The target is a DUF4252 domain-containing protein from Flammeovirgaceae.

Target sequence: MKKSFIIAIVFILSEVISYGQSGSIDQFFDKYQGNDNLFTMNFSGNFLQSMFENESGEDDIEQAIKGIQDFRIISAKKELNSITTIEVDNLRKRLKKERFEELIKIRNGKSKIDFMILEKNGIVTNFMMLVDDDDEFVVLSFQGEIDLDHIGEITKNMKIDGMEHLKELKK

Starting binder: SYLQYIALIADPIDITYKMFPKSKTLIKAFKISVDTLEEMVDEIDDDSDEYKSVKKMVKKVKKRLASN

The two are predicted to dock like this:
């Protein structure tokens, strides 16, 4: 009776953990969080906004970060063998299975840089930068709600100072 | 659109390059990435306002990285 109840609790927790960590990003960062051989940081969206508040009067940066809820980074020196190329490749494969789209894959000498996003209905919920270089891996993750139409509006606002006159011509 | 995705890549770089100024690997990766974005923008045959604004954005981020 008591042993059967404990087994049921373990199965329930395992399923909750599996579903609650449906994102391979969370599993990857959780695996390596607190590892003394790695550099790790996590910044809240509020902290990021505080860092850039009134920094230079650059409104485009302030608008870009408003939708960000979380920023995480892992940096791993290859000489310490804390993260391997196979593990980064497996992360990339799992992200593709989770419907992440590879925006750009850059190969420049020994540098491998991949940008991946998860987009739902014009909203980017996750942005990833994966760096594999000579002596270091870097995994950078933004999570939040980034509206692609809002990015287009920021771009148009930079244009509008020079293009307001042309709007009258298109009537 | 293709231009929106270029802007989407440039923005996180512009945000984060100041946070890790001593990370040689990350700064190198940012510079390589922005140079690639500039090459991509330069190869687009477009004269739209969106194109001009994205091209200007990429150049601005490149300039900020070079001053780091």
């Amino acid at each position: 009776m008591k042993k059967s109840f404990i087994i049921a609790i373990v199965f329930i927790l395992s399923e909750v953990i599996s579903y609650g960590q449906s994102g391979s990003i969370d599993q990857f960062f959780d695996k390596y969080q607190g590892n003394d051989n790695l550099f790790t940081m996590n910044f809240s969206g509020n902290f990021l906004q505080s860092m850039f508040e009134n920094e230079s009067g650059e409104d485009d940066i302030e608008q870009a970060i408003k939708g960000i809820q979380d920023f995480r980074i892992i940096s791993a020196k290859k000489e310490l063998n804390s993260i391997t190329t196979i593990e980064v490749d497996n992360l990339r494969k799992r992200l593709k299975k989770e419907r992440f789209e590879e925006l750009i894959k850059i190969r420049n000498g020994k540098s491998k840089i991949d940008f991946m996003i998860l987009e739902k209905n014009g909203i980017v919920t996750n942005f990833m930068m994966l760096v594999d270089d000579d002596d270091e891996f870097v995994v950078l993750s933004f999570q939040g709600e980034i509206d692609l139409d809002h990015i287009g509006e920021i771009t148009k606002n930079m244009k509008i100072d020079g293009m307001e006159h042309l709007k009258e011509l298109k009537k | 659109s293709y231009l929106q995705y270029i802007a989407l890549i440039a923005d996180p770089i512009d945000i984060t390059y100041k946070m890790f100024p001593k990370s040689k690997t990350l700064i190198k990766a940012f510079k390589i990435s922005v140079d690639t974005l500039e090459e991509m923008v330069d190869e687009i045959d477009d004269d739209s306002d969106e194109y001009k604004s994205v091209k200007k954005m990429v150049k601005k981020v490149k300039k900020r990285l070079a001053s780091n």

All structures and effects on binding described here are computed predictions, not measurements.

Is the binder predicted to bind better with L8P/I15K? No, far worse, so the starting design remains the reference, the best design so far. Both sites lie in the binder's first helix. L8 rests against target I117 and F127, whereas proline only grazes F127 and I146. Lysine at 15 trades target F52 and I65 for I68, and the binder shifts. A helix-disrupting proline and a charge among hydrophobic residues could each be responsible.

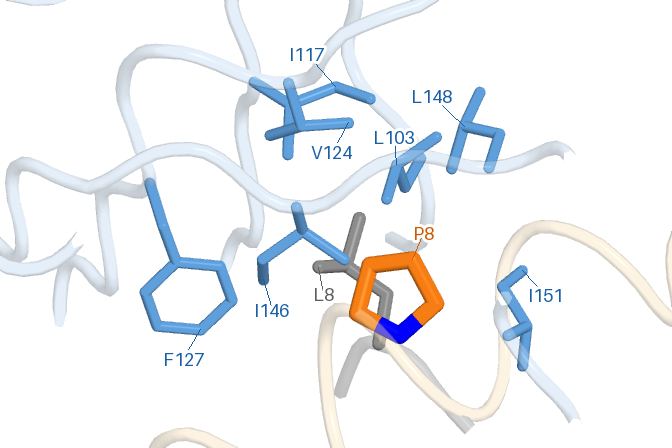
L8P near target I117, F127 and I146, with the old side chain gray, the new one orange and target residues blue. These views use one predicted model apiece and draw its polar contacts as dashes; the text goes by what most predictions agree on, which may be fewer bonds.

Is the D14L/R64K candidate worth pursuing? Yes, it is predicted to bind better and becomes the reference. In the first helix, D14 hardly reaches target I61, while leucine lies against D59. In the third, lysine keeps R64's salt bridge to target E58 and adds one to D59. Removing a negative charge near this acidic stretch may help, as may the added bridge.

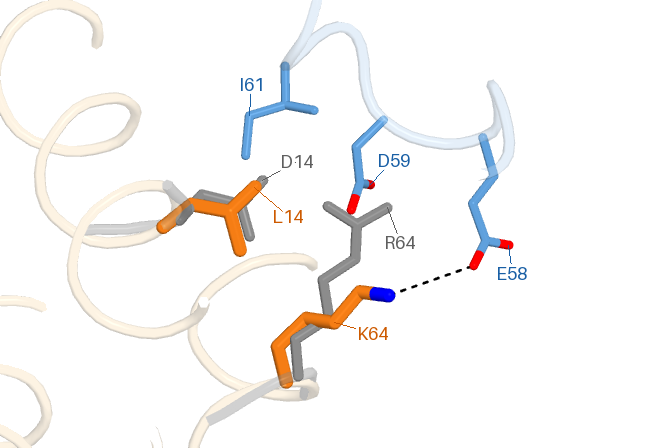
R64K and D14L with target E58, D59 and I61.

True or false: the M19I candidate and the reference have about equal predicted affinity? True, and the reference stays. At the end of the first helix, methionine touches target L48, M51, F52 and F71. Isoleucine exchanges M51 for F43 and keeps the rest, suggesting that this pocket accepts more than one hydrophobic shape.

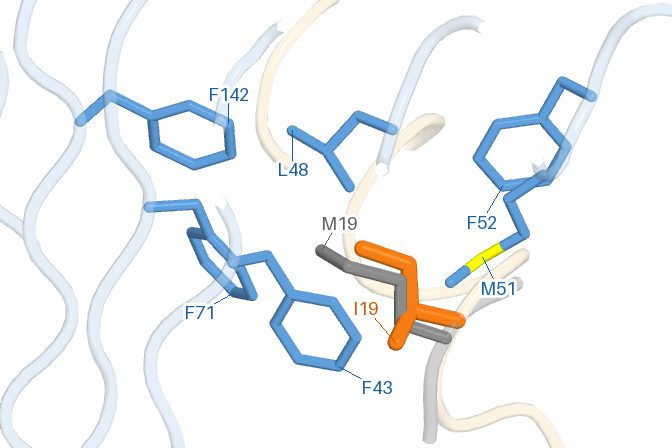
M19I among target F43, L48, M51, F52 and F71.

Does Y5N/I15N improve predicted binding? No, it is far worse and is dropped. Binder Y5 covers target L103 and I117, but asparagine reaches only L103. Binder I15 sits among target F52, I61, I65 and F142, while asparagine touches just I61 and A64. Both substitutions put a small polar amide against a nonpolar surface, probably leaving it poorly covered.

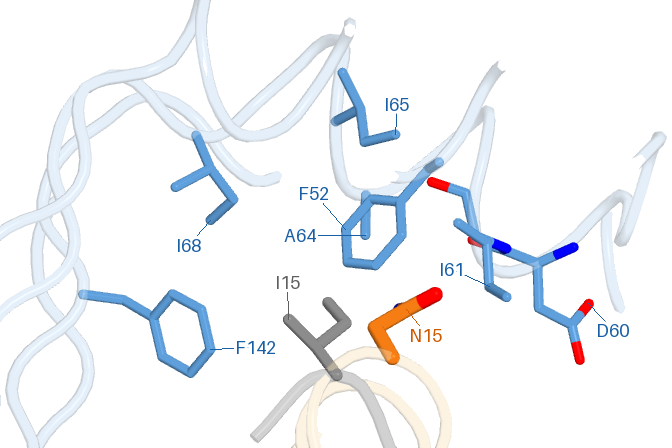
I15N with target F52, I61, A64, I65 and F142.

Does the D11H/I27V candidate merit keeping? Yes, its modelled binding is better, and it is the new reference. Histidine in the first helix touches target A64, just as aspartate did, and position 27 in the second has no steady target contact either way. Elsewhere, binder K18 gains a salt bridge to target E58. Shedding another negative charge may suit this acidic neighborhood, but the contacts at the substituted sites do not explain the gain.

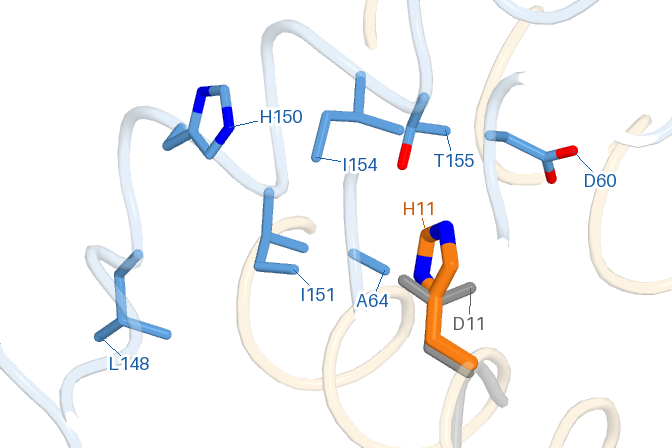
D11H with target D60, A64, I151 and T155.

Suppose F20S/D46R leaves predicted binding about the same. Is that true? No, it is far worse, and the reference stands. F20, in the loop after the first helix, nestles among target F39, M41, F71 and I73, while binder D46, in a later loop, makes no steady contact. The candidate cannot be placed on the target with confidence. Losing the aromatic ring is the likelier cause, though neither substitution is tried alone.

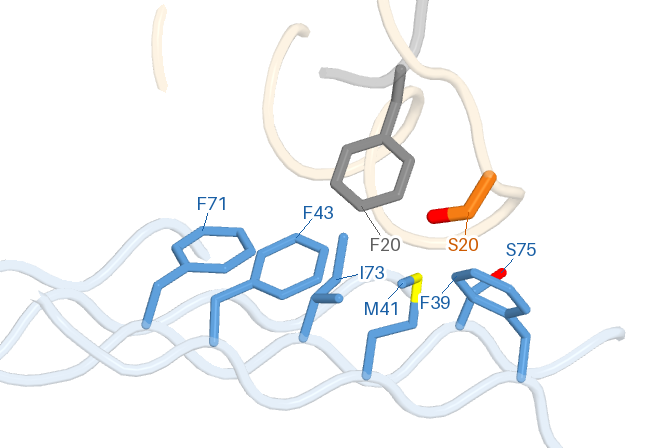
F20S, laid onto the reference's pose, with target F39, M41, F71 and I73.

Is the binder expected to bind better with L37K/D47L? No, far worse, so neither is kept. L37 in the second helix only brushes target I104, and lysine makes fuller contact, but brings a charge toward a hydrophobic residue. Loop position 47 stays clear of the target. Binder K18 and M19 lose contacts, so the cost may be indirect, perhaps through the binder's own fold.

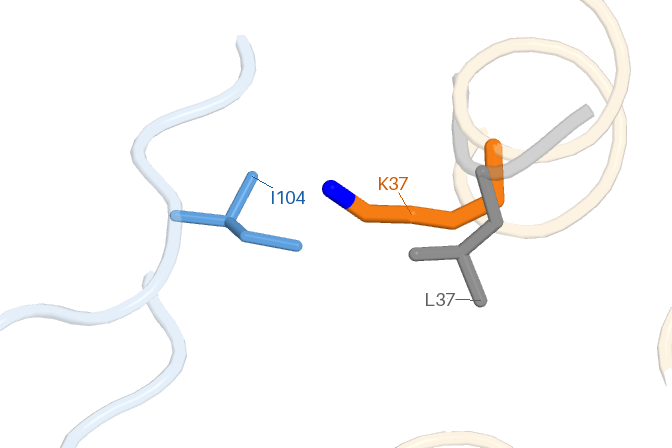
L37K beside target I104.

Is the A29I candidate worth pursuing? Not for binding, which is predicted to be about unchanged, so alanine stays. From the second helix, A29 meets target I113 and V131, and isoleucine adds M129 and D133. Nearby binder T25 and L26 lose target V138, however, so the extra bulk seems to trade one contact for another.

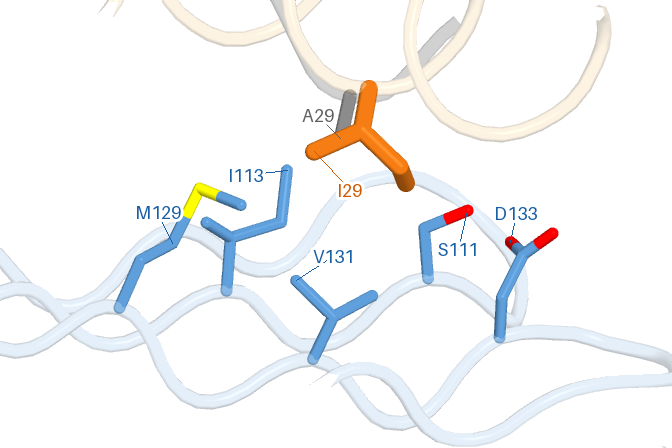
A29I with target I113, M129, V131 and D133.

True or false: M19Q/D42E matches the reference in predicted binding? False, it is far worse and is discarded. In this reference, binder M19 touches target F43, L48, M51, F52 and F71, of which glutamine retains only M51. Position 42 in the second helix has no steady contact before or after. Since isoleucine is tolerated at 19, polarity in this pocket is the probable problem.

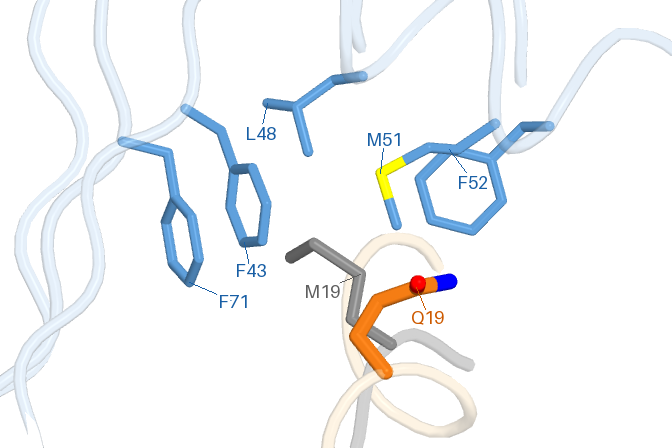
M19Q among target F43, L48, M51, F52 and F71.

Does A7L/S33W strengthen modelled binding? No, it is far worse, and the reference holds. Leucine in the first helix presses on target I151 and T155, which alanine scarcely reaches. Tryptophan in the second adds target I106 to serine's contact with F115. Yet the binder shifts, and its Q4 loses target L148 and D149. The larger side chains may be pushing it out of position.

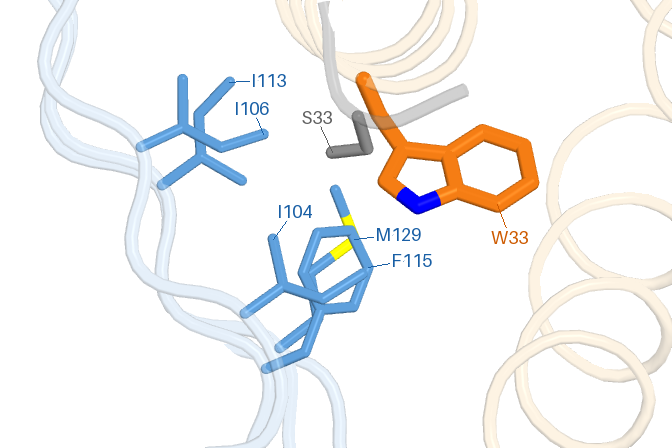
S33W with target I106, I113 and F115.

Is S33M on its own worth taking forward? No, predicted binding is far worse. Methionine reaches target I113 and M129 as well as F115, but binder L8, I13 and M19 lose target F127, F115 and M51, respectively. This suggests that a small residue at 33 lets the neighboring first helix settle against the target.

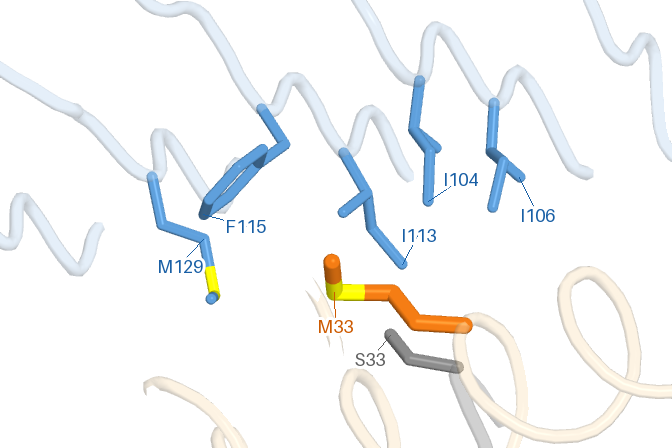
S33M with target I113, F115 and M129.

True or false: the P12M candidate and the reference are predicted to bind about equally? False, the candidate does better and becomes the reference. Methionine keeps proline's contacts with target F127 and F142 and extends to I68, while binder H11 gains a hydrogen bond to target T155. The longer side chain probably fills hydrophobic space, and replacing proline may also steady the first helix.

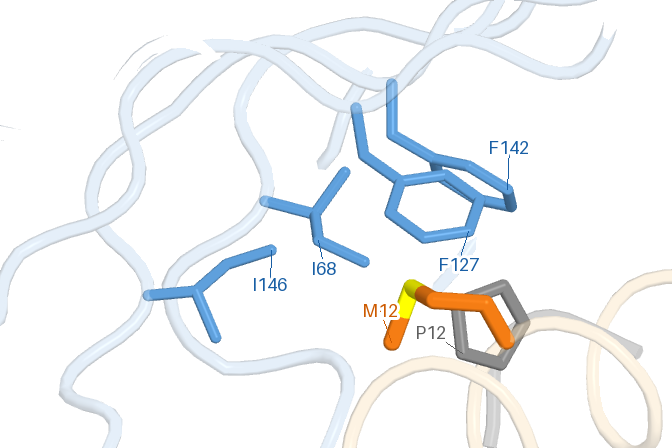
P12M with target I68, F127 and F142.

Is the binder predicted to bind better with L8M/L37M? No, about the same, so both leucines stay. Methionine at 8 keeps target F127 and L148, loses I151 and adds I117, V124 and I146. Position 37 touches target I104 either way. Both sites appear to tolerate a similar hydrophobic side chain, and the wider reach brings no net gain.

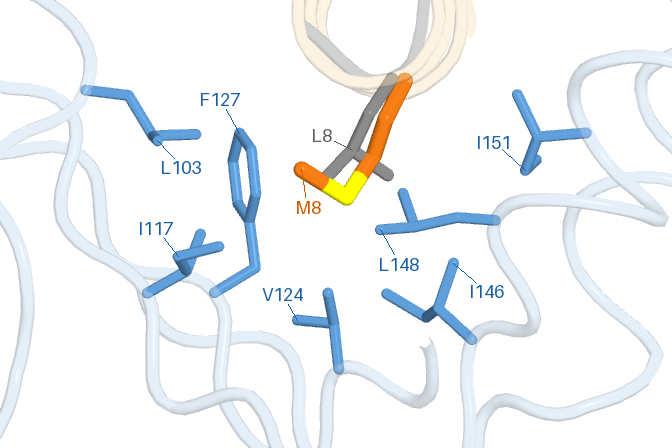
L8M with target I117, V124, F127, I146, L148 and I151.

Is the L26H candidate worth keeping? No, it is expected to bind worse. Early in the second helix, leucine rests on target V138. Histidine retains that contact, adds F39 and I73, and forms a hydrogen bond to S75. That bond may not repay the cost of burying a polar ring among hydrophobic residues.

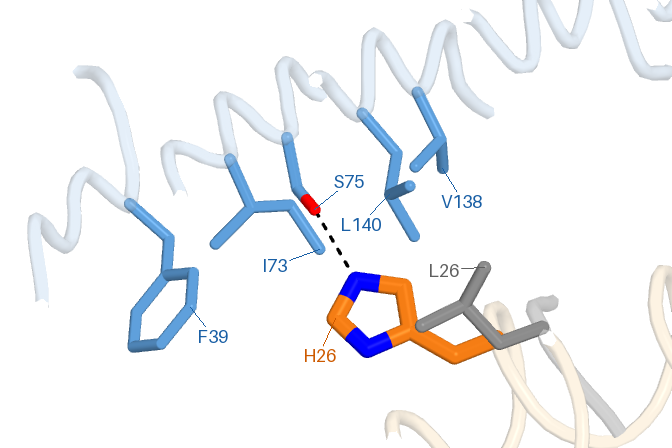
L26H with target F39, I73, S75 and V138.

Suppose F30L/S33Q and the reference have about equal predicted affinity. Is that true? No, the candidate is far worse and is set aside. In the second helix, leucine preserves F30's contact with target M129, and glutamine at 33 touches I113 as well as F115. Binder L8 and I9 both lose target F127. As with methionine and tryptophan, crowding at 33 is plausible, although F30L may contribute.

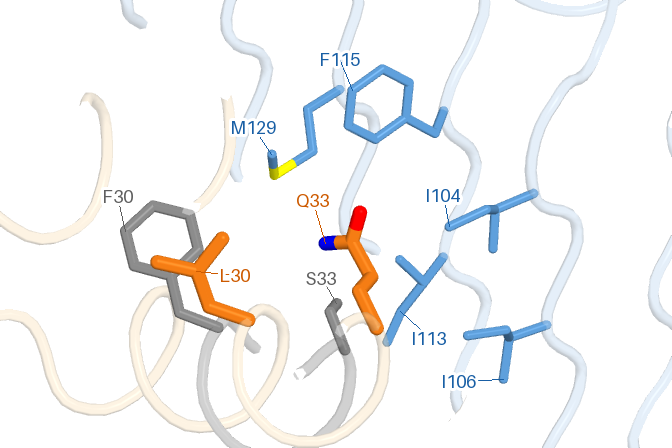
S33Q and F30L with target I113, F115 and M129.

Does L8Q/K63H improve predicted binding? No, it is worse, and the reference is unchanged. Binder L8 touches target F127, L148 and I151, while glutamine keeps only F127. Position 63 in the third helix has no steady target contact with either residue. Given the tolerance for methionine, the loss of hydrophobic character at 8 is the likely cause.

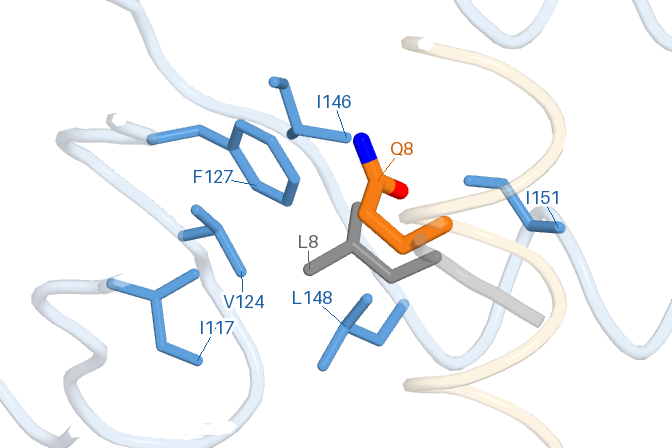
L8Q with target F127, L148 and I151.

The best design overall carries D11H/P12M/L14 in place of the starting D11, P12 and D14, together with I27V/R64K. It is predicted to bind far better than the starting binder, with a confidently modelled interface.

Final binder: SYLQYIALIAHMILITYKMFPKSKTLVKAFKISVDTLEEMVDEIDDDSDEYKSVKKMVKKVKKKLASN

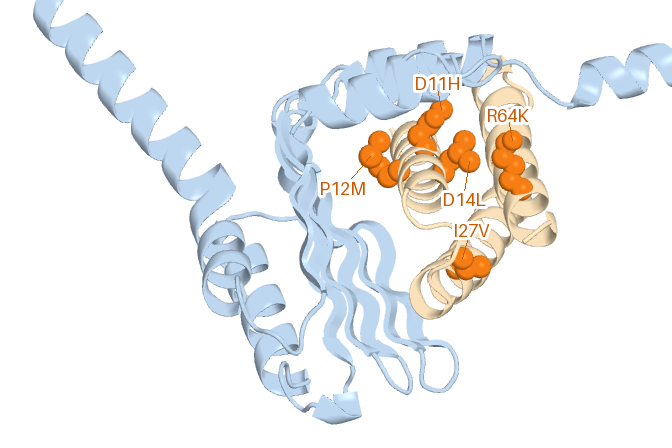
The final complex, with the target pale blue, the binder pale orange and side chains that differ from the start shown as orange spheres.

The predictions favor a binder that covers this target's broad hydrophobic surface. Along the binder's first helix, that means Y5 against target L103 and I117, leucine or methionine at 8 against F127 and L148, and methionine at 12 against I68, F127 and F142. It continues with I15 against target I65 and F142, methionine or isoleucine at 19 against L48 and F71, and the loop's F20 among F39, M41, F71 and I73. On the second helix, they favor leucine at 26, a small serine at 33 facing target F115, and a nonpolar residue at 37. Near the target's acidic E58 to D60 stretch, they favor lysines and fewer binder aspartates, though this rests on paired substitutions.

The predictions disfavor polar or charged residues at the hydrophobic positions, proline within the first helix, and bulk at 33. Added contacts appear to help only when they suit the local chemistry and leave the rest of the binder well seated.